Substitutions in a minibinder against a Bacteroidales DUF5675 protein

The target was a DUF5675 domain-containing protein from Bacteroidales.

Target sequence: MRLTLVRTYRQGGYTSGVLFAGEEMMAHTLEPPWRNLRMERKVKGQTAIPEGIYRVVLAPSTRFGRKMPRLLDVPGFKAILMHWGNTVADTQGCILVGRRDKNGTLRASRRTFEKLYQRLRQAEEAEDSVRLIVQ

Starting binder sequence: MSIEEKEKELEELREEIREAAIEFEEMLEDEDADPREIKEVFKLIKAVDNEIFNLMIEIAELRAQ

Here is the predicted structure of the unmutated complex.
Amino acid sequence: MRLTLVRTYRQGGYTSGVLFAGEEMMAHTLEPPWRNLRMERKVKGQTAIPEGIYRVVLAPSTRFGRKMPRLLDVPGFKAILMHWGNTVADTQGCILVGRRDKNGTLRASRRTFEKLYQRLRQAEEAEDSVRLIVQ
Amino acid sequence: MSIEEKEKELEELREEIREAAIEFEEMLEDEDADPREIKEVFKLIKAVDNEIFNLMIEIAELRAQ
Repeated sequence: MRLTLVRTYRQGGYTSGVLFAGEEMMAHTLEPPWRNLRMERKVKGQTAIPEGIYRVVLAPSTRFGRKMPRLLDVPGFKAILMHWGNTVADTQGCILVGRRDKNGTLRASRRTFEKLYQRLRQAEEAEDSVRLIVQ
Repeated sequence: MSIEEKEKELEELREEIREAAIEFEEMLEDEDADPREIKEVFKLIKAVDNEIFNLMIEIAELRAQ
């Protein structure tokens, strides 16, 4: 299974994008500010993860008390999840999913997350490895 | 092609897919947008995504040598 995150805005105090799952637009996304990590150091809790290909697994999260989508081997970051949230204040590096409400905010984020989660569960049950391409 | 040339092509493809995704989002919000044109932009996004994926794999394979 392949997910693709295309970051459509990254010049300000947040990063927003579109998440595609195969032939479907799955969600809008929200992340911390984008930085060119080849040219500058990350700012803890205020930096979007680098562009790349990441494996995604469903792993237990003590923060959420359930299995959550977790990105593996993100350079310079730990415990990067995909989860629900409404504003950039709800993330320190994780990818928030939802429907774009206004610039820099999401709505319907829990419903959108659960839809994504079910697709990820189906892939796990089919032993179909999940990759996220971050653009 | 060298790894450096492949990385330049990768950045060009990233700009292309970002522009296409921005257009796609604008069309989804436009009540007058033709659904057939929306579908064509989505096909472009998918085509560029496949090129990016293949190129990233090629770069990773060359770096592992």

Nothing was measured in a laboratory: every structure and every effect was a computed prediction.

Introducing leucine in place of Ile17 and aspartate in place of Ile22 was predicted to lower binding sharply. In the starting binder, which served as the template, these first-helix isoleucines rested on the target's Val6 and Thr8, respectively. The variant could not be placed reliably on the target. Putting a charge into a nonpolar contact may have been costly, but the two effects could not be separated, and neither substitution was kept.

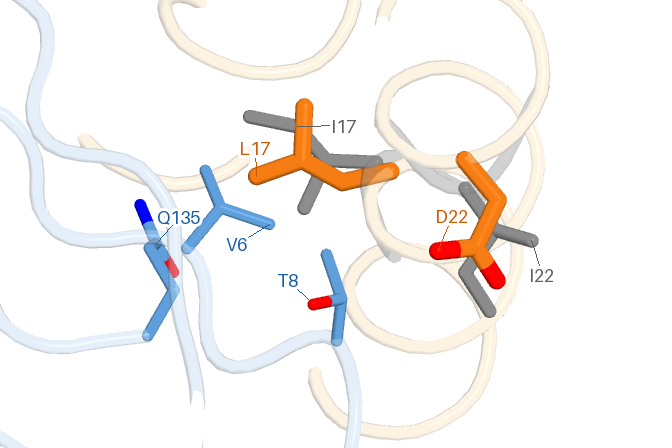
Leucine in place of Ile17 and aspartate in place of Ile22, with old side chains gray, new ones orange, and target Val6, Thr8 and Gln135 blue. Here and below, any dashes link polar atoms that lie close in one sampled model; the text counts only contacts that most of the models share.

For predicted binding, glutamate in place of Arg18 with valine in place of Ile57 was detrimental. Arg18 had formed a salt bridge with the target's Glu51, despite lying near its Arg10, while Ile57 on the second helix only grazed target Ile53. The new contacts were uncertain, though the charge reversal could have turned attraction to Glu51 into repulsion. The template stood.

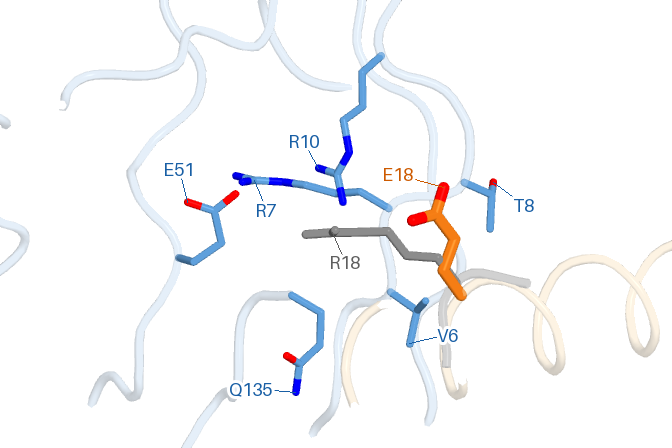
Glutamate in place of Arg18, with target Arg10 and Glu51.

There was reason to expect that leucine in place of Arg18 and glutamate in place of Ile45 made binding much weaker. No dependable complex emerged, and the variant was dropped. Leucine could not supply the salt bridge to target Glu51, and glutamate presumably suited the ring of target Phe20 less well than the nonpolar Ile45 had.

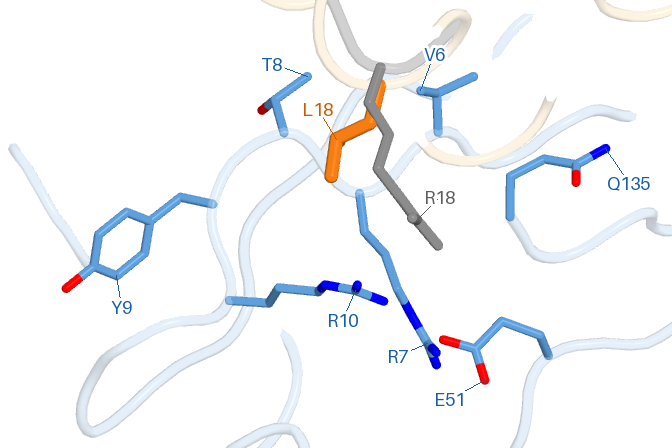
Leucine in place of Arg18, overlaid on the template's pose, with target Arg10 and Glu51.

With valine in place of Ala21 and glutamine in place of Glu25, predicted engagement with the target remained about steady. Ala21 had touched only target Val6, whereas valine also reached Thr8, Val18 and Phe20. Glutamine gave up a hydrogen bond to target Thr8 and a salt bridge to Arg100, but bonded to His28, and the binder's Glu29 took over the bridge. Gains and losses may have cancelled, and the template was unchanged.

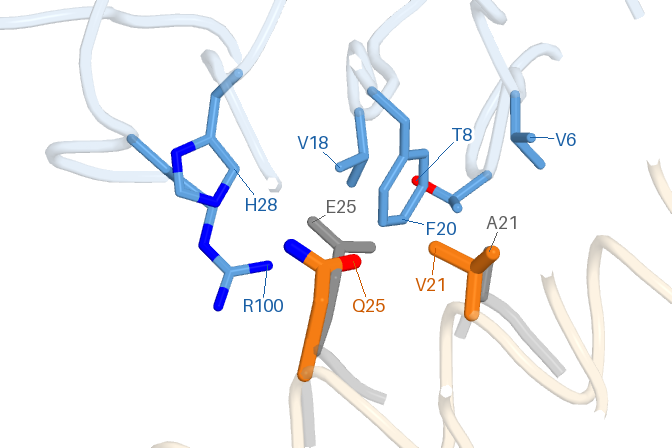
Valine in place of Ala21 and glutamine in place of Glu25, with target Val6, Thr8, Val18, Phe20, His28 and Arg100.

Introducing glutamate in place of Phe53 and phenylalanine in place of Met56 was predicted to raise binding. On the second helix, Glu53 preserved the old ring's contacts with target Arg2, Ile53 and Ile133 while adding salt bridges to Arg2 and Arg131. Phe56 covered target Gly52 and Ile53, as methionine had. Charge pairing, a flat ring over the space beside a glycine, or both may have helped. This variant became the template.

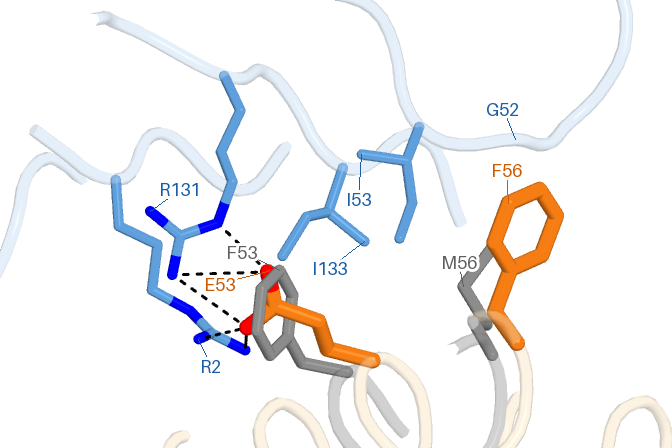
Glutamate in place of Phe53 and phenylalanine in place of Met56, with target Arg2, Gly52, Ile53, Arg131 and Ile133.

For modelled binding, aspartate in place of Asn50 with glycine in place of Phe56 was severely detrimental. Asp50 turned a hydrogen bond with target Arg2 into a salt bridge, but glycine surrendered nearly all the packing against target Gly52 and Ile53, and the binder's Glu53 lost packing too. The missing ring and glycine's tendency to loosen helices were plausible causes. The pair was discarded.

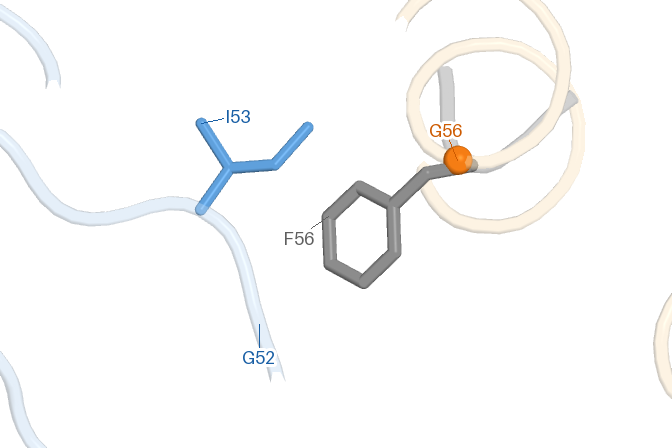
Glycine in place of Phe56, with target Gly52 and Ile53.

There was reason to expect that valine in place of Ala21 and methionine in place of Lys46 made binding stronger. Valine again spanned target Val6, Thr8, Val18 and Phe20. Lys46 had hydrogen-bonded to the backbone of target Gly22 but sat near the positive Arg2; methionine instead lay against Phe20 and Glu23. Fuller packing and less repulsion probably outweighed the losses, which included the binder's Phe24 drawing away from the target. Both substitutions entered the template.

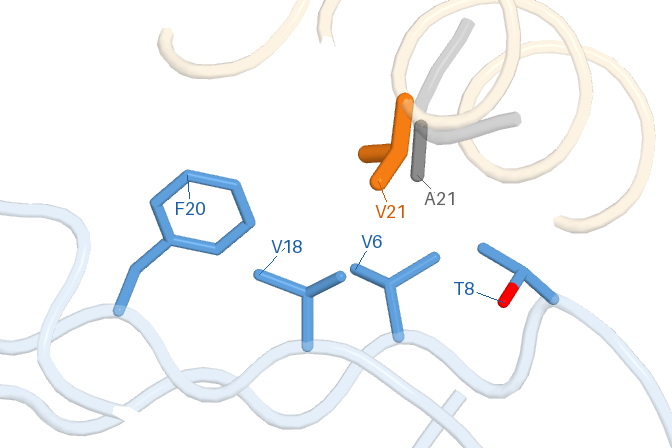
Valine in place of Ala21, with target Val6, Thr8, Val18 and Phe20.

With lysine in place of Ile17 and glycine in place of Glu25, predicted engagement faded badly. Ile17 had contacted target Val6 and Gln135, while Glu25 had met Val18, His28 and Arg100. The variant had no trustworthy placement and was set aside. A charge beside Val6, or the loss of Glu25's polar bonds, could each have contributed.

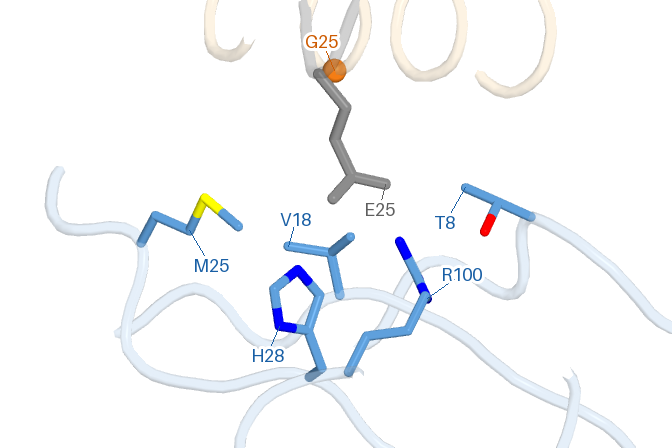
Glycine in place of Glu25, overlaid on the template's pose, with target Val18, His28 and Arg100.

Introducing arginine in place of Glu25 and isoleucine in place of Glu53 was predicted to lower binding greatly. The glutamates had paired with target arginines, the former with Arg100 and the latter with Arg2 and Arg131. The new arrangement was uncertain, but both acids were gone, and Arg25 may have repelled Arg100. The template was retained.

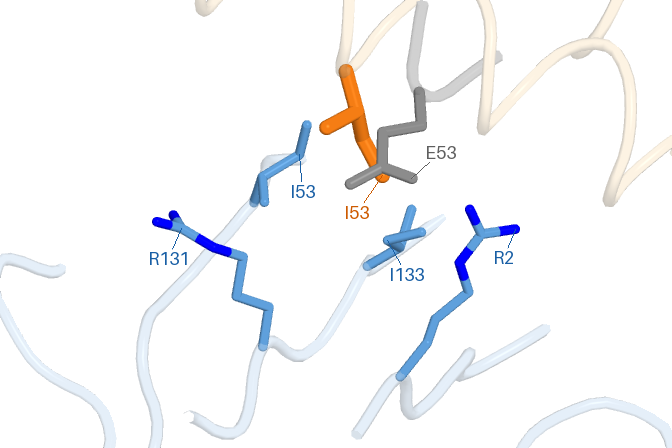
Isoleucine in place of Glu53, with target Arg2, Ile53, Arg131 and Ile133.

For predicted binding, lysine in place of Glu25 with proline in place of Phe56 was highly detrimental. Without a reliable complex, the causes could only be inferred: lysine put a positive charge where target Arg100 had found an acid, and proline removed the ring over target Gly52 and Ile53 and could have distorted the helix. Neither was adopted.

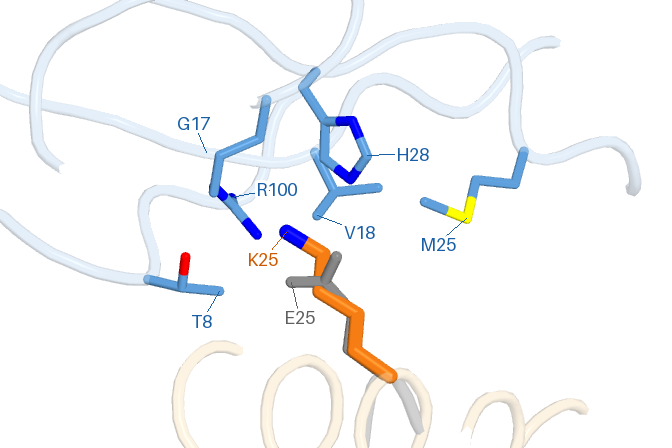
Lysine in place of Glu25, overlaid on the template's pose, with target Val18, His28 and Arg100.

There was reason to expect that methionine in place of Asp49 and valine in place of Glu53 made binding neither appreciably stronger nor weaker. Salt bridges to target Arg2 and Arg131 disappeared, as did hydrogen bonds to Thr4 and Gln135. In exchange, Met49 lay along target Thr4, Ile133 and Gln135, and Val53 against target Ile53 and Ile133. Nonpolar packing apparently could stand in for polar bonds here, but the template stayed as it was.

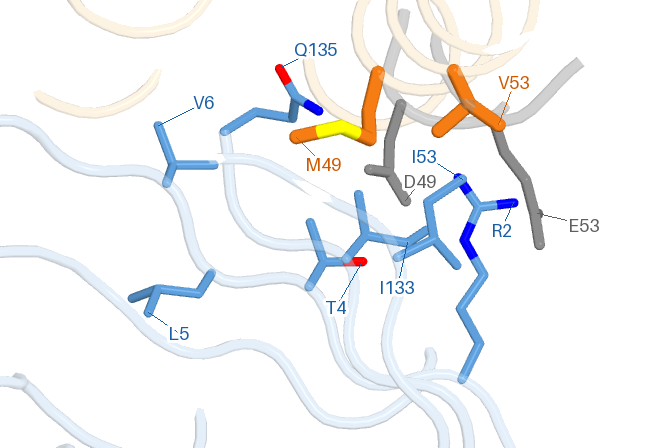
Methionine in place of Asp49 and valine in place of Glu53, with target Arg2, Thr4, Ile53, Ile133 and Gln135.

With phenylalanine in place of Arg18 and valine in place of Ile45, modelled engagement fell steeply. The ring lay against target Arg7 and Thr8, without arginine's contact with Val6 or bridge to Glu51. Val45 still reached target Phe20, so position 18 seemed the likelier cause, though it was not tested alone. The variant was rejected.

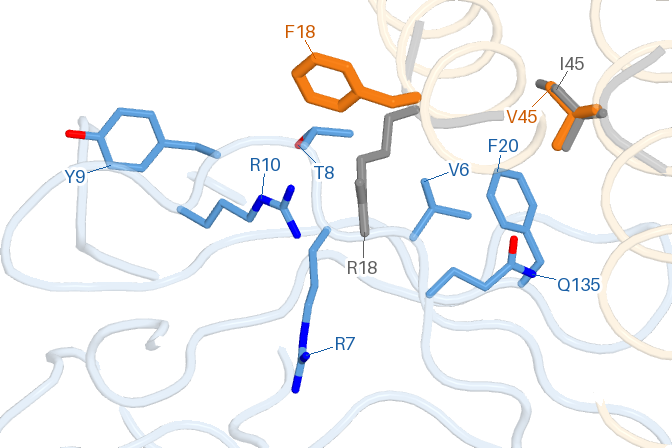
Phenylalanine in place of Arg18 and valine in place of Ile45, with target Val6, Arg7, Thr8 and Phe20.

Introducing valine in place of both Met46 and Ile52 was predicted to lower binding. Val52 maintained the contact with target Gln135, but Val46 fell short of target Phe20 and only brushed Glu23, both of which methionine had covered. The binder's Ile45 also left Phe20, suggesting that uncovering this ring was costly. Neither valine was kept.

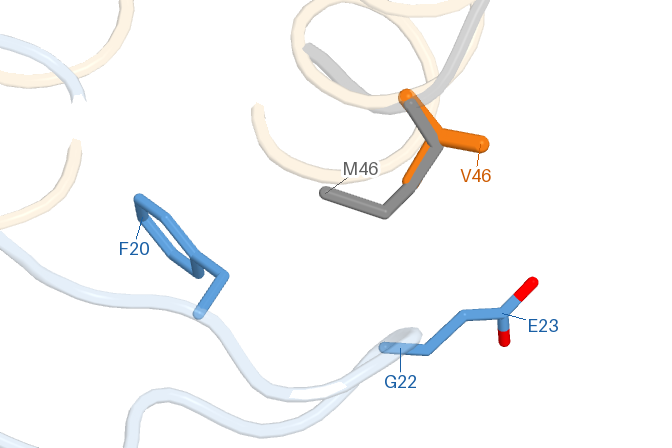
Valine in place of Met46, with target Phe20, Gly22 and Glu23.

For computed binding, arginine in place of Glu25 with leucine in place of Phe56 was very detrimental. The variant found no convincing position and was dropped. A positive residue facing target Arg100 was again suspect, although leucine also offered less surface to target Gly52 and Ile53.

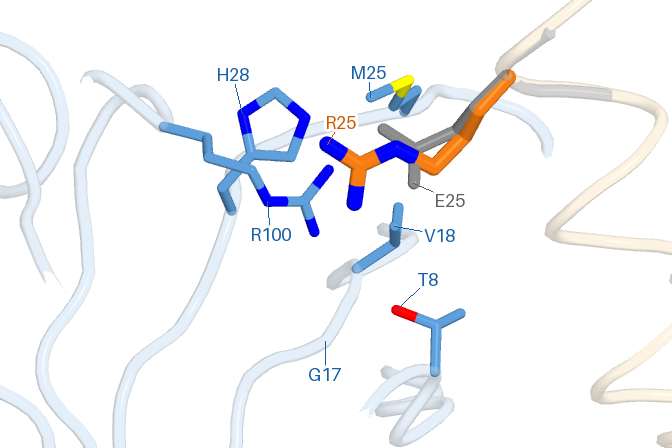
Arginine in place of Glu25, overlaid on the template's pose, with target Val18, His28 and Arg100.

There was reason to expect that aspartate in place of Glu53 and leucine in place of Ile57 made binding far weaker. The shorter acid still paired with target Arg2 and Arg131 but no longer lay against target Ile53, and Leu57 lost a glancing contact with that same residue. These modest changes did not explain so large a drop. The template stood.

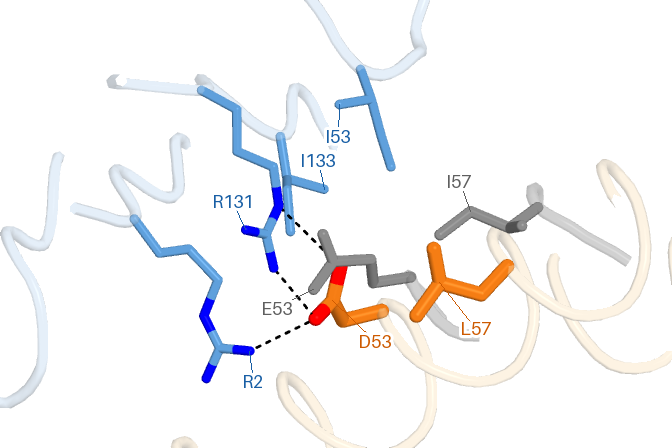
Aspartate in place of Glu53 and leucine in place of Ile57, with target Arg2, Ile53, Arg131 and Ile133.

With lysine in place of Arg18 and methionine in place of Val21, predicted engagement faded sharply. Lysine kept the charge but missed target Glu51, settling on Thr8. Methionine touched the same residues as valine, yet the binder's Ile45 and Met46 both left target Phe20, perhaps crowded out by the larger side chain. The pair was not carried forward.

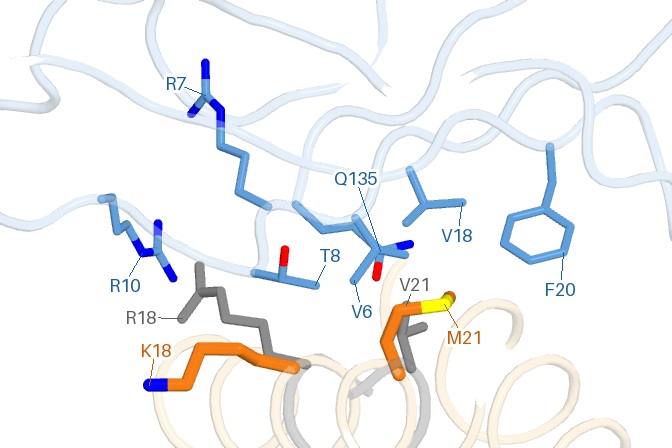
Lysine in place of Arg18 and methionine in place of Val21, with target Val6, Thr8, Val18 and Phe20.

Introducing leucine in place of Met27 and threonine in place of Ile52 was predicted to raise binding. Threonine preserved the packing against target Gln135 and added a hydrogen bond to it. Elsewhere, binder Glu15 paired with target Arg10, and binder Asn50 bonded to target Arg2. A hydroxyl beside a polar partner offered a plausible explanation, although position 27, which made no lasting target contact, could have acted indirectly. This variant became the template.

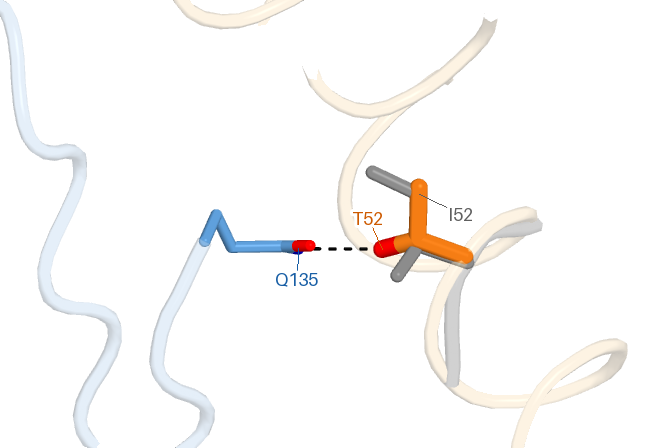
Threonine in place of Ile52, with target Gln135.

For predicted binding, isoleucine in place of Arg14 with tyrosine in place of Phe24 was roughly neutral. Ile14 retained arginine's contact with target Gln135 but not Glu51, while Tyr24 leaned on target Met25, which phenylalanine had only skimmed. The binder's Glu15 and Arg18 lost their salt bridges, possibly offset by wider packing from its Phe56. The template was unchanged.

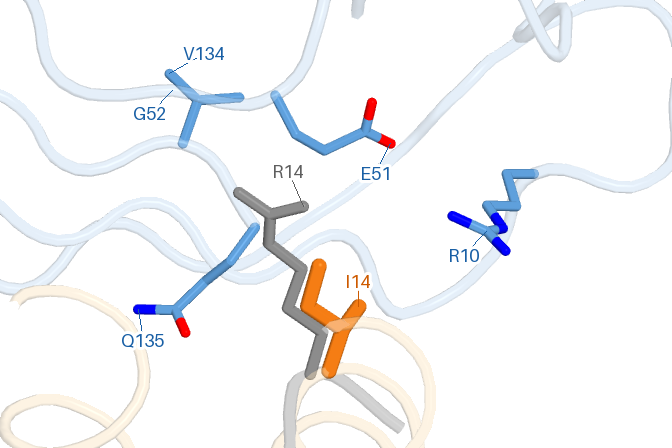
Isoleucine in place of Arg14, with target Arg10, Glu51 and Gln135.

There was reason to expect that leucine in place of both Arg18 and Phe56 made binding much weaker. Leu18 touched target Thr8 instead of Val6 and Glu51, while Leu56 still covered target Gly52 and Ile53. The contacts pointed toward the loss of arginine, but the smaller side chain at 56 may also have mattered. Neither was kept.

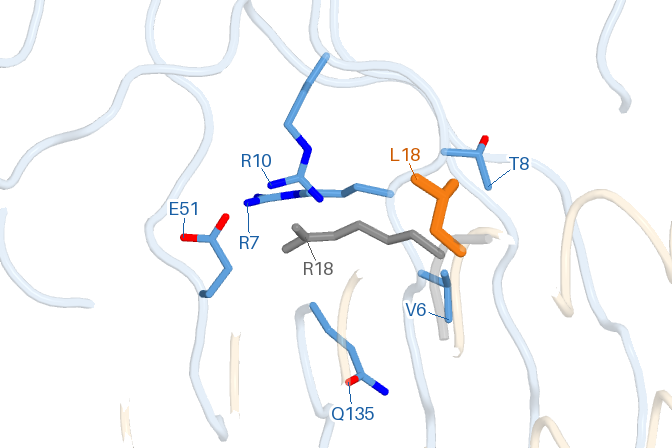
Leucine in place of Arg18, with target Val6, Thr8, Arg10 and Glu51.

The best design overall therefore carried valine in place of Ala21, leucine in place of Met27, methionine in place of Lys46, threonine in place of Ile52, glutamate in place of Phe53 and phenylalanine in place of Met56. Its interface was modelled with confidence, and its predicted binding was far better than that of the starting binder.

Final binder sequence: MSIEEKEKELEELREEIREAVIEFEELLEDEDADPREIKEVFKLIMAVDNETENLFIEIAELRAQ

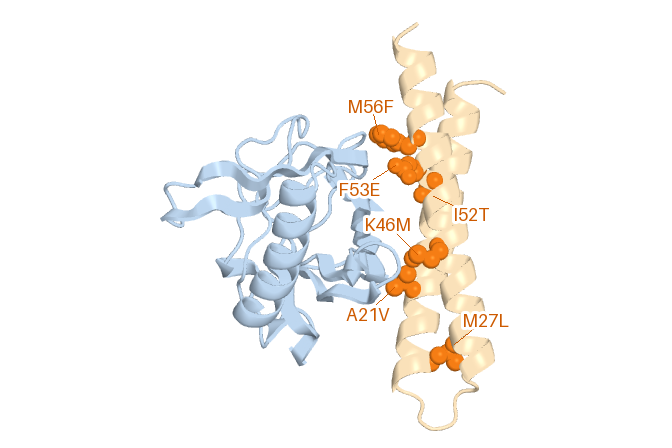
The final complex, with the target pale blue, the binder pale orange and side chains that differ from the start as orange spheres.

The predictions favored two helices laying nonpolar side chains across the target's strands, with matched polar groups around them. Because substitutions came in pairs, each preference remained an inference. At the center, binder Ile17, Val21 and Ile22 covered the patch formed by target Val6, Thr8, Val18 and Phe20, and binder Phe42, Ile45 and Met46 closed around that ring. Farther along, the favored residues were an aromatic Phe56 over target Gly52 and Ile53, and a hydrogen-bonding Thr52 beside target Gln135.

Among charged residues, the predictions favored Glu25 facing target His28 and Arg100, though glutamine was tolerated alongside Val21. Binder Asp49 and Glu53 suited the region of target Arg2 and Arg131, where a methionine and valine pair did about as well. Every variant that replaced Arg18 fared worse, yet some that merely lost its bridge to target Glu51 held steady, so arginine's length and shape probably counted too. The substitutions to avoid, on these predictions, were replacements of Arg18, charges at binder positions 17, 22 or 45, glycine or a positive residue at 25, a long side chain at 21, a short one at 46, aspartate at 53, and glycine, proline or leucine at 56.